# Shaping a nanobody against a small Chloroflexota protein

The starting design is a 126-residue nanobody that lays its CDR3 loop along an exposed strand of the target, a gamma-butyrobetaine hydroxylase-like N-terminal domain-containing protein from Chloroflexota. CDR2 and the nearby framework cover an adjoining surface.

Target sequence: MTAPRPKEITLDRTRRMLVVGWQDGHLSEYGWRGLRASCPCAECAGGDENMGRPPDPREFFKTDSPGPRNTLNEVGLVGNYALTLTWGDGHHAGIFNWAFLRGLCPCPQCFPSQSSV

Starting nanobody: EVQLVESGGGLVQPGGSLRLSCAASGRTISNYTMAWFRQAPGQEREFVAGISPSGILILYADSVRGRFTNSRDNSKNTLYLQMNSLRAEDTAVYYCAAGRGGANSIAITEDSYNYWGQGTLVTVSS

Predicted complex (target, then binder):
């Protein structure tokens, strides 16, 4: 099963969310704190050996912590393969490929319940 | 109906700069997502930069981020692309596009854009 590709990117500064409209019609809403906590770069993963760990939507159910670290300033496209995110503290090393980003989706369809963990 | 006309293309040496303009008429662009796409010979048209109606979201292809600046001047009904540190790989016909969407949204696929200019050629060669 190939990862779906995005069609539209929305930045919702009022709700502090990144919203991805996928080509398959699905809509994913990602809180900024949860995205930053899920950053897949080597530094955020705790070393090169921890890169490639599966996405964990549970980060999106934790309490928001506004501040420069969790403020999403820029979104960039990496080829046709991924997004890169630039944060208010200058961090920009994470590459969120489509499969990883879709696996992070915290909606009830993609992630039915925290309690089911 | 929105009509878009690009200008500012030309021949430039590597490392040089150009500023593209996209003048809109027919309707104000203030409620439209605006984007630049480019097409090199023999290649598919690719997304370069987009700016949401509000101007708050600006999205760049990674290949141009840090070198290109997308902006809009709603008082002149015009979209701009400032291109610095140009490289041979930036050689292409650059197209301005407009589409409907939410105030803070940018579509990245061509079929999401309803109005297109005829393009302006940028050639980067020594």
């Amino acid at each position: 099963m190939t990862a779906p590709r995005p069609k539209e990117i929305t930045l919702d500064r009022t709700r502090r969310m990144l919203v991805v409209g996928w080509q398959d019609g699905h809509l994913s809403e990602y809180g900024w704190r949860g995205l930053r906590a899920s950053c897949p770069c080597a530094e955020c993963a705790g070393g090169d050996e921890n890169m490639g760990r599966p996405p964990d939507p549970r980060e999106f159910f934790k309490t928001d912590s506004p501040g420069p670290r969790n403020t999403l300033n820029e979104v960039g496209l990496v080829g046709n393969y991924a997004l890169t995110l630039t944060w208010g503290d200058g961090h920009h090393a994470g590459i969120f490929n489509w499969a990883f980003l879709r696996g992070l989706c915290p909606c009830p369809q993609c992630f039915p319940s925290q309690s089911s963990v | 109906e929105v009509q878009l006309v690009e200008s500012g293309g030309g021949l430039v040496q590597p490392g040089g700069s150009l500023r593209l303009s996209c003048a809109a008429s027919g309707r104000t662009i203030s409620n439209y997502t605006m984007a630049w796409f480019r097409q090199a010979p023999g290649q598919e048209r690719e997304f370069v930069a987009g700016i949401s109606p509000s101007g708050i979201l600006i999205l760049y292809a990674d290949s141009v981020r840090g070198r290109f600046t997308n902006s809009r001047d709603n008082s002149k009904n015009t979209l701009y692309l400032q291109m610095n540190s140009l490289r041979a790989e930036d050689t292409a016909v650059y197209y301005c596009a407009a589409g409907r969407g939410g105030a803070n949204s940018i579509a990245i696929t061509e079929d999401s854009y309803n109005y297109w200019g005829q393009g302006t050629l940028v050639t980067v060669s020594s």

Numbering runs sequentially along each chain, with no antibody scheme. Every structure and outcome here is a computer prediction, not a laboratory measurement.

Nanobody residues Asn104, Ile106 and Ile108 form backbone hydrogen bonds with target Leu11, Ile9 and Lys7, respectively, while nanobody Tyr60 and Asp62 pair with the backbone of target Leu77. Each variant is compared with the parent sequence, the best design so far. Substitutions are always in the nanobody.

## The CDR3 strand

The first variant has histidine in place of Ser105, tyrosine in place of Ile106 and isoleucine in place of Thr109. Ser105 touches target Glu8 and hydrogen-bonds to Thr10, Ile106 pairs with target Ile9, and Thr109 rests on target Lys7. This variant is predicted to bind far less tightly than the parent sequence. No reliable pose emerges. Added bulk could disturb the strand pairing, but no single substitution can be blamed.

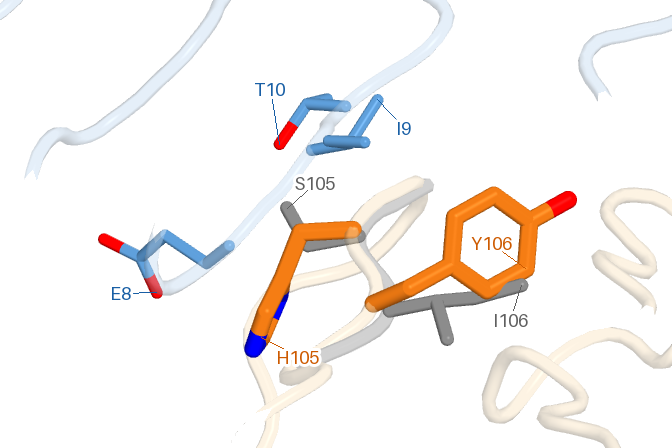
Histidine at 105 and tyrosine at 106 near target Glu8, Ile9 and Thr10, with old side chains gray, new ones orange and target residues blue. These views use one predicted model apiece and draw its polar contacts as dashes; the text goes by what most predictions agree on, which may be fewer bonds.

Next comes valine in place of Ile106, the backbone partner of target Ile9. Grafting it on greatly improves the predicted grip, and this becomes the parent sequence. The hydrogen bond is unchanged, so the contacts do not explain the gain. Valine keeps the branching that suits a strand, and being one carbon smaller may help it fit.

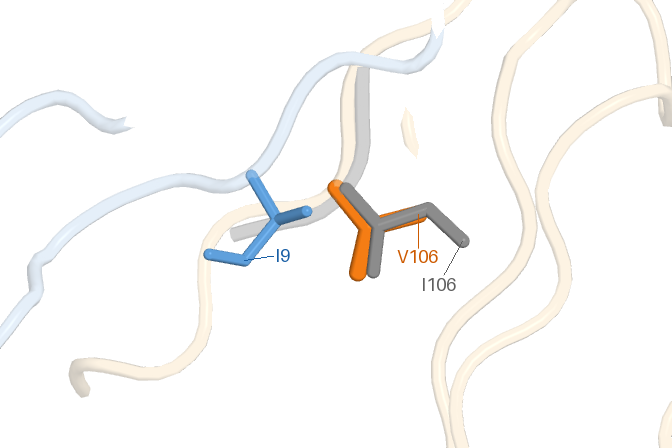
Valine in place of Ile106, beside target Ile9.

## CDR2 and the neighboring surface

Now phenylalanine goes in place of Leu57, which lies against target Ile9, Thr10, Leu11 and Val75, and leucine in place of Thr109, which touches target Lys7 and Gln23. When both are introduced, predicted binding improves, and both carry forward.

Phe57 covers the same residues, while Leu109 adds target Pro6. Nanobody Arg65 gains a salt bridge to target Glu74, though Asp111 loses its bridge to target Lys7 and some packing elsewhere lapses. Fuller burial of nonpolar surface plausibly helps, but the credit is shared.

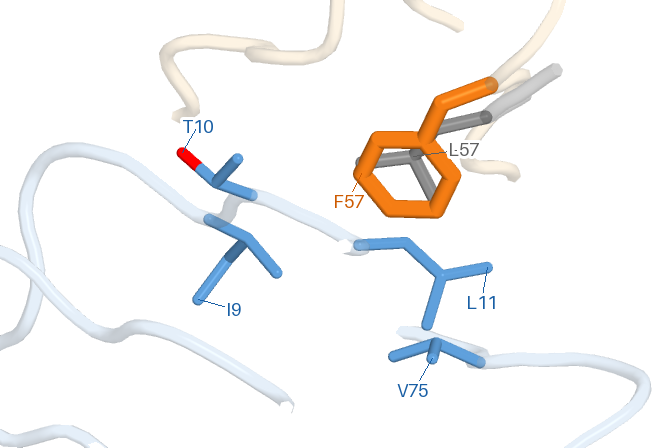
Phenylalanine in place of Leu57, among target Ile9, Thr10, Leu11 and Val75.

The next variant puts tyrosine in place of Phe57, on that same patch, and methionine in place of Leu59, which covers target Ile9, Val75 and Gly76. My read is a probable loss in predicted affinity. Tyr57 no longer reaches target Val75, Met59 trades target Gly76 for Leu77, and Asn104 loses its bond to target Leu11. A hydroxyl may sit poorly on this greasy patch, though methionine could equally be responsible.

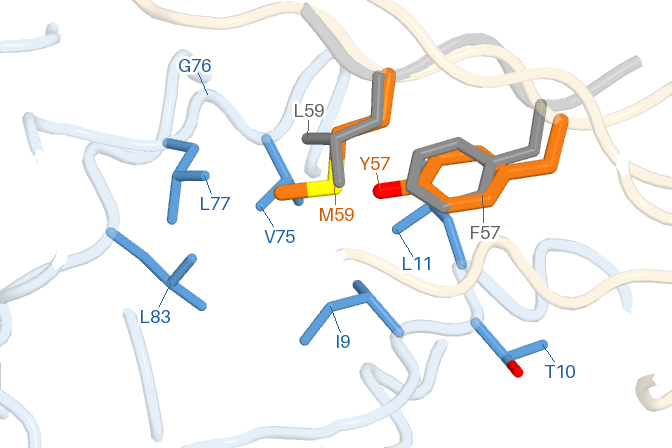
Tyrosine at 57 and methionine at 59, with target Ile9 to Leu11, Val75 to Leu77 and Leu83.

## Side chains along the paired strands

Glutamine in place of Ser105, the partner of target Glu8 and Thr10, comes with histidine in place of Val106, opposite target Ile9. The predicted binding outlook is strongly negative. The model cannot settle on a pose, perhaps because the middle of the strand has little room for larger groups.

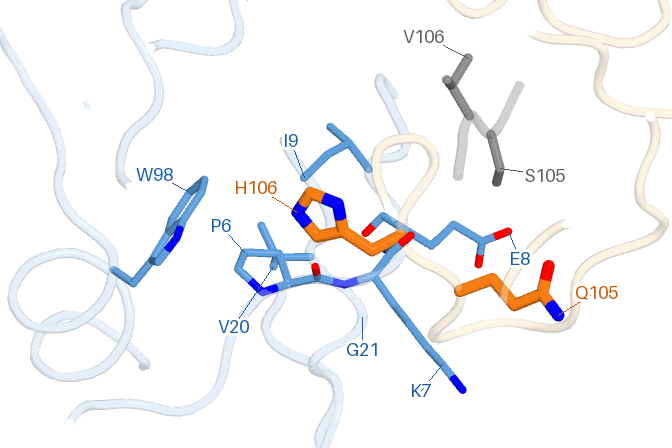
Glutamine at 105 and histidine at 106, laid onto the parent's pose near target Pro6 to Ile9, Val20, Gly21 and Trp98.

Another variant combines tyrosine in place of Phe57, on the nonpolar patch, with glutamate in place of Asn104 and tyrosine in place of Val106, the backbone partners of target Leu11 and Ile9. It is expected to bind much more weakly, and it has no dependable pose. A ring at 106 is common to all three variants without a pose so far, which makes it a suspect, although none of them tests it alone.

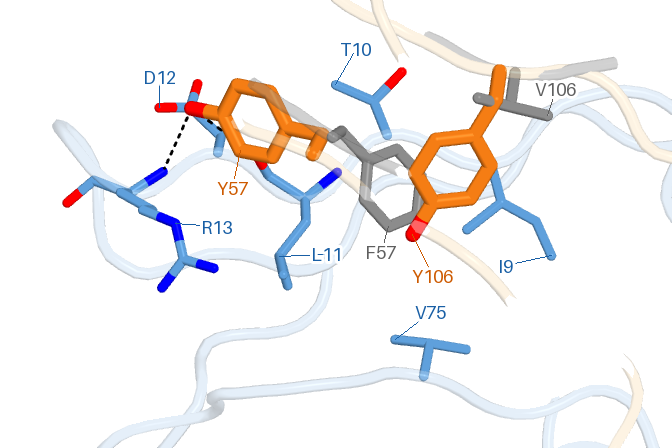
Tyrosines at 57 and 106, near target Ile9 to Arg13 and Val75.

Tyrosine in place of Asn104 changes only the residue paired with target Leu11. This leaves the predicted grip about the same, and the parent sequence stays. The backbone bond survives, suggesting that the main chain matters more here than the side chain.

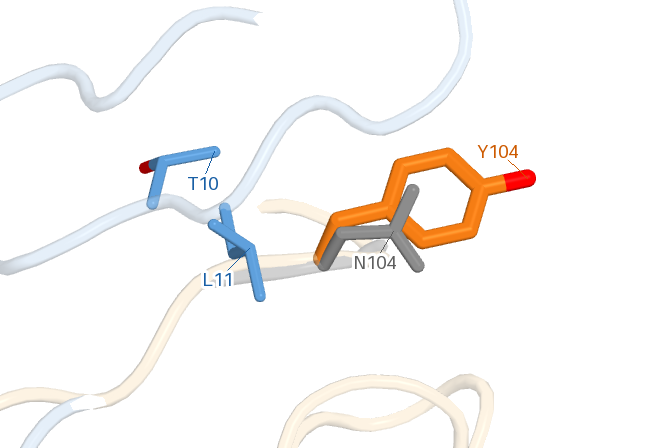
Tyrosine in place of Asn104, beside target Thr10 and Leu11.

Next are histidine in place of Gly102, aspartate in place of Ile108 and arginine in place of Leu109. Gly102 grazes target Glu8, Ile108 nestles against target Pro6, Lys7 and Leu77, and Leu109 touches target Pro6, Lys7 and Gln23. With these introduced, predicted binding declines sharply, leaving no trustworthy pose. Putting charges where two hydrophobic side chains packed is a plausible cause.

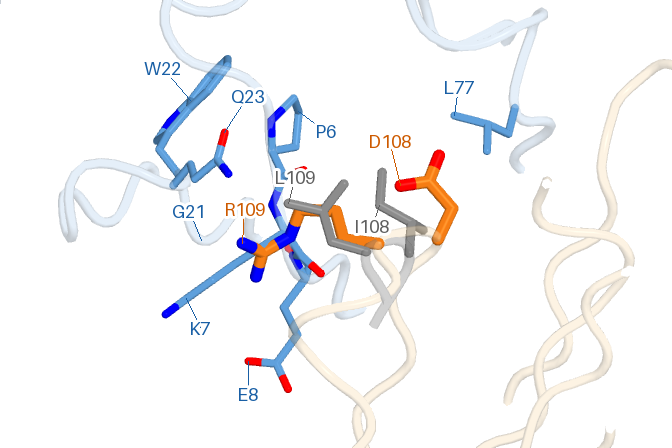
Aspartate at 108 and arginine at 109, laid onto the parent's pose near target Pro6 to Glu8, Gly21 to Gln23 and Leu77.

Tyrosine in place of Ile108 alters the same packing site, where the backbone also bonds to target Lys7. I read this as a probable loss of predicted affinity. The ring reaches target Trp98 and keeps Pro6 and Leu77, and Tyr108 hydrogen-bonds to the Pro6 backbone. However, the backbone bonds from 108 to target Lys7 and from 104 to target Leu11 both disappear. The larger residue seems to pry the strands apart.

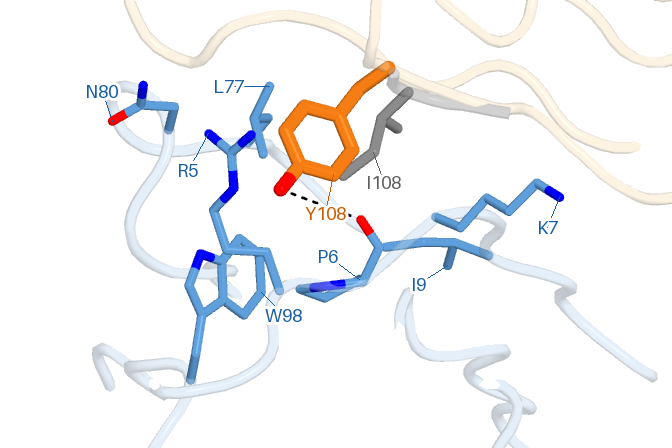
Tyrosine in place of Ile108, among target Arg5, Pro6, Lys7, Ile9, Leu77, Asn80 and Trp98.

Threonine in place of Ser105 adds a methyl group to the residue that touches target Glu8 and hydrogen-bonds to Thr10. The predicted outlook is neutral, so serine stays. Both contacts persist, presumably because threonine keeps a hydroxyl, although Leu59 slips off target Ile9.

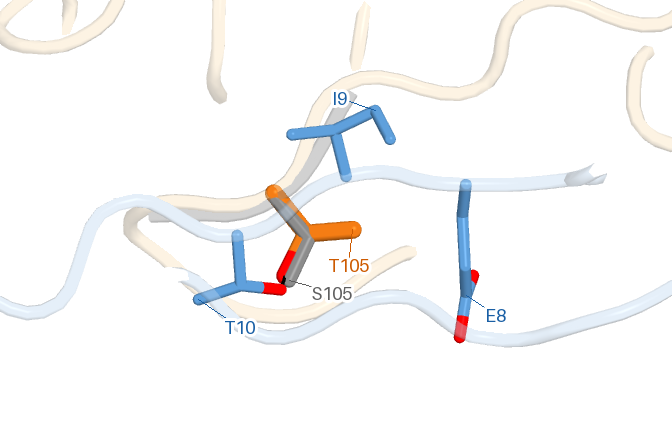
Threonine in place of Ser105, facing target Glu8, Ile9 and Thr10.

Glutamate in place of Asn104, opposite target Leu11, is now paired with histidine in place of Ser105, beside target Glu8 and Thr10. This variant is predicted to bind less tightly than the parent sequence. Glu104 keeps the backbone bond and adds a salt bridge to target Arg13, and His105 hydrogen-bonds to target Glu8. But the bond to target Thr10 is gone, and Ile108 and Leu109 leave target Pro6. The new polar contacts apparently do not repay those losses.

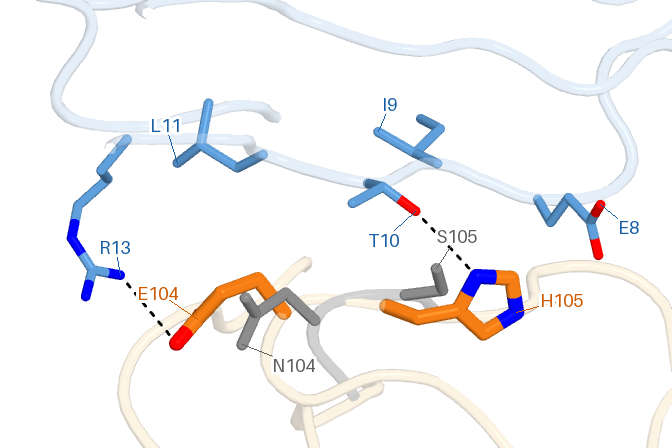
Glutamate at 104 and histidine at 105, with target Glu8 to Leu11 and Arg13.

## Across both loops

This variant has glutamine in place of Leu59, aspartate in place of Gly101 and asparagine in place of Ser105. Leu59 covers target Ile9, Val75 and Gly76, Gly101 brushes target Glu8, and Ser105 bonds to target Thr10. Grafting them on greatly loosens the predicted grip, and no convincing pose remains. A polar group on the nonpolar patch, an acid near target Glu8 and the missing hydroxyl could each contribute.

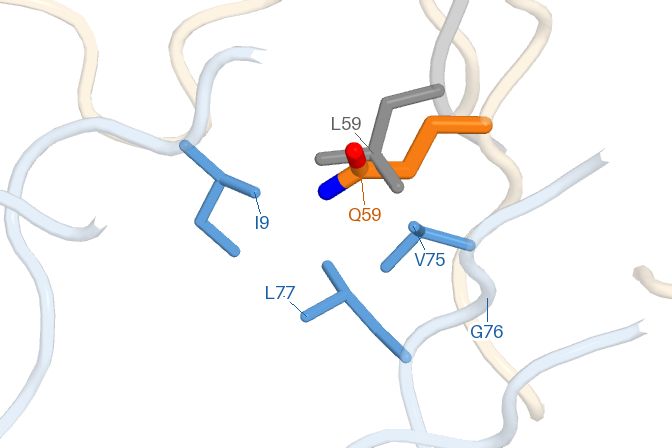
Glutamine in place of Leu59, near target Ile9, Val75, Gly76 and Leu77.

At the margins, glycine goes in place of Ile56, proline in place of Ala107 and aspartate in place of Asn114. Ile56 only skims target Arg13, Ala107 skims target Lys7 and Glu8, and Asn114 has no lasting contact. With all three introduced, predicted binding improves, giving a new parent sequence.

The Gly56 backbone now hydrogen-bonds to target Arg13. Pro107 and Asp114 add no contacts, and Leu109 loses target Pro6. Glycine may let CDR2 turn more easily and proline may stiffen CDR3, but their effects cannot be separated.

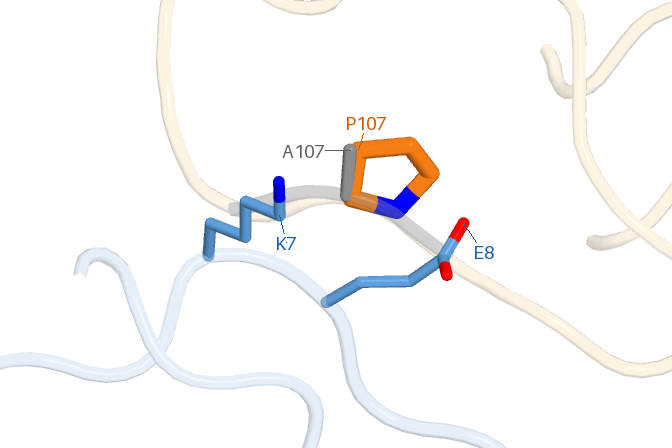
Proline in place of Ala107, near target Lys7 and Glu8.

Next come isoleucine in place of Val106, opposite target Ile9; tyrosine in place of Pro107, lightly touching target Lys7 and Glu8; and tryptophan in place of Leu109, on target Lys7 and Gln23. My read is probably no real difference in predicted affinity, and none carries forward.

Ile106 keeps its backbone bond, Tyr107 packs against target Lys7 and Glu8, and Trp109 shifts to target Arg5 and Asn80, bonding to the Pro6 backbone. These contacts may offset the cost of restoring isoleucine.

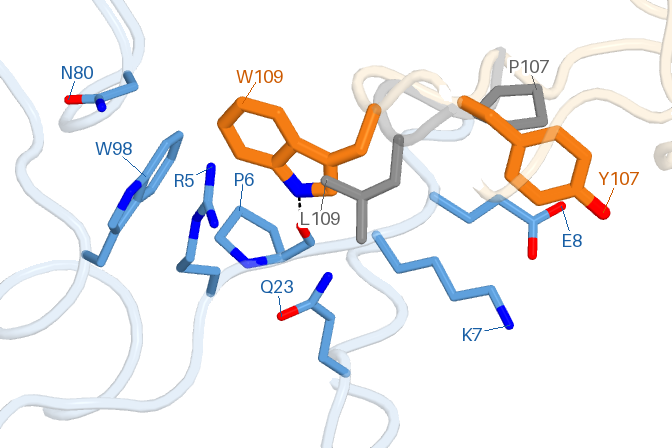
Tyrosine at 107 and tryptophan at 109, with target Arg5 to Glu8, Gln23, Asn80 and Trp98.

Proline in place of Asn104, the backbone partner of target Leu11, comes with tyrosine in place of Leu109, beside target Lys7 and Gln23. The predicted outlook is strongly negative. Tyr109 adds a hydrogen bond to target Arg5, but Pro104 bonds to target Thr10 instead of Leu11, and Ser105 loses its own Thr10 bond. Proline has no backbone NH, so disrupted pairing is the likelier cause.

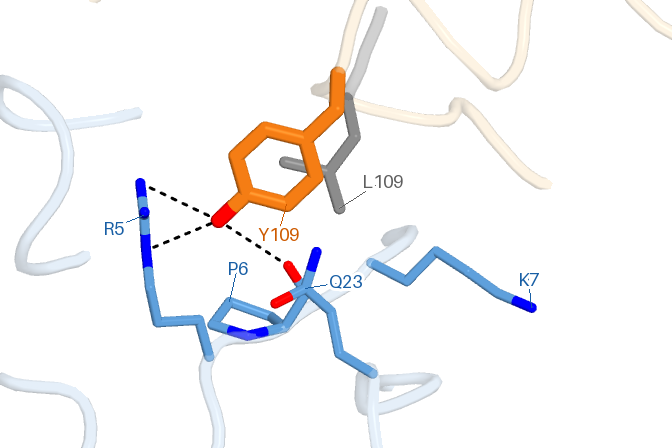
Tyrosine in place of Leu109, near target Arg5, Pro6, Lys7 and Gln23.

## Position 59 in CDR2

Asparagine in place of Leu59 changes the side chain lying on target Ile9, Val75 and Gly76. Taken alone, it is predicted to make binding far weaker. Asn59 only grazes those residues and target Leu77. It is close to leucine in size, so the loss points to a need for nonpolar character.

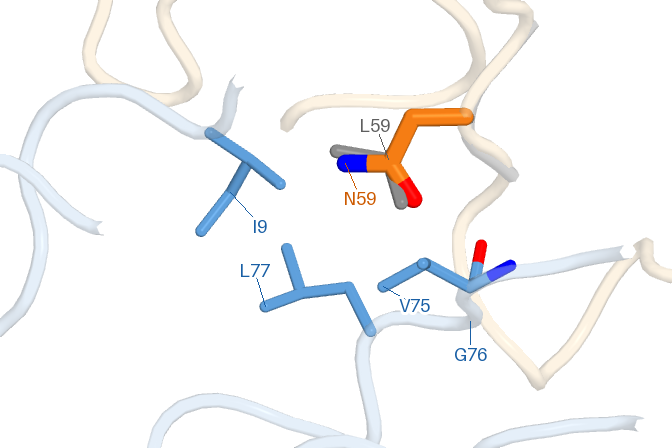
Asparagine in place of Leu59, over target Ile9, Val75, Gly76 and Leu77.

Glycine in place of Leu59, on the same patch, is combined with threonine in place of Ser105, beside target Glu8 and Thr10. Grafting these on loosens the predicted grip severely. Gly59 scarcely reaches target Val75, while Thr105 keeps its hydrogen bond to target Thr10. Since threonine was neutral in an earlier parent, the missing leucine side chain is probably responsible.

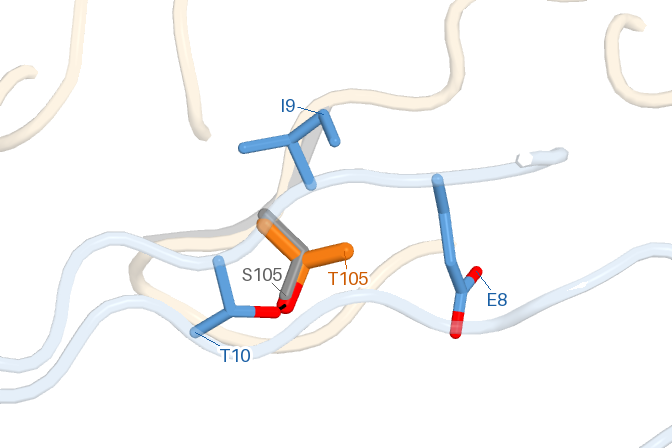
Threonine in place of Ser105, alongside target Glu8, Ile9 and Thr10.

## What the target wants

The best design carries Gly56, Phe57, Val106, Pro107, Leu109 and Asp114. It is predicted to bind far better than the start, with a confidently modelled interface.

Final nanobody: EVQLVESGGGLVQPGGSLRLSCAASGRTISNYTMAWFRQAPGQEREFVAGISPSGGFILYADSVRGRFTNSRDNSKNTLYLQMNSLRAEDTAVYYCAAGRGGANSVPILEDSYDYWGQGTLVTVSS

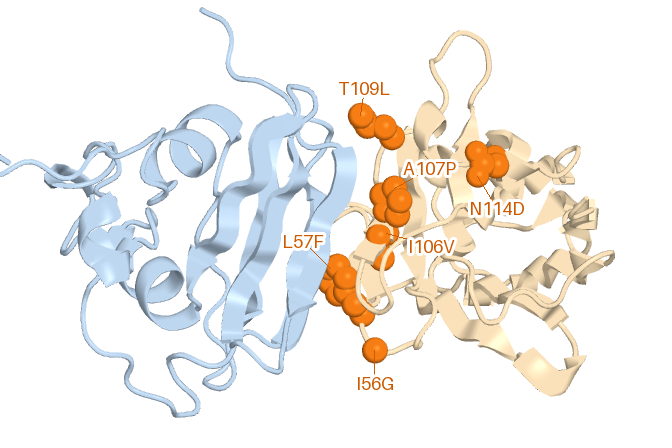
The final complex, with the target pale blue, the nanobody pale orange and the side chains that differ from the start as orange spheres.

The predictions favor intact backbone pairing: nanobody positions 104, 106 and 108 with target Leu11, Ile9 and Lys7, and framework positions 60 and 62 with target Leu77. Valine is preferred at 106, isoleucine at 108, and a small hydroxyl side chain at 105 for target Thr10. Position 104 accepts asparagine or tyrosine.

They also favor nonpolar cover over target Ile9, Leu11, Val75 and Gly76, supplied by Phe57 and especially Leu59. Gly56, Pro107 and Leu109 suit the edges, though each is supported only in combination.

The clearest things to avoid are a polar or absent side chain at 59 and tyrosine at 108. Rings at 106, proline at 104 and charges at 108 and 109 look risky on evidence from combined substitutions. In these models, extra contacts rarely make up for disturbing the paired strands.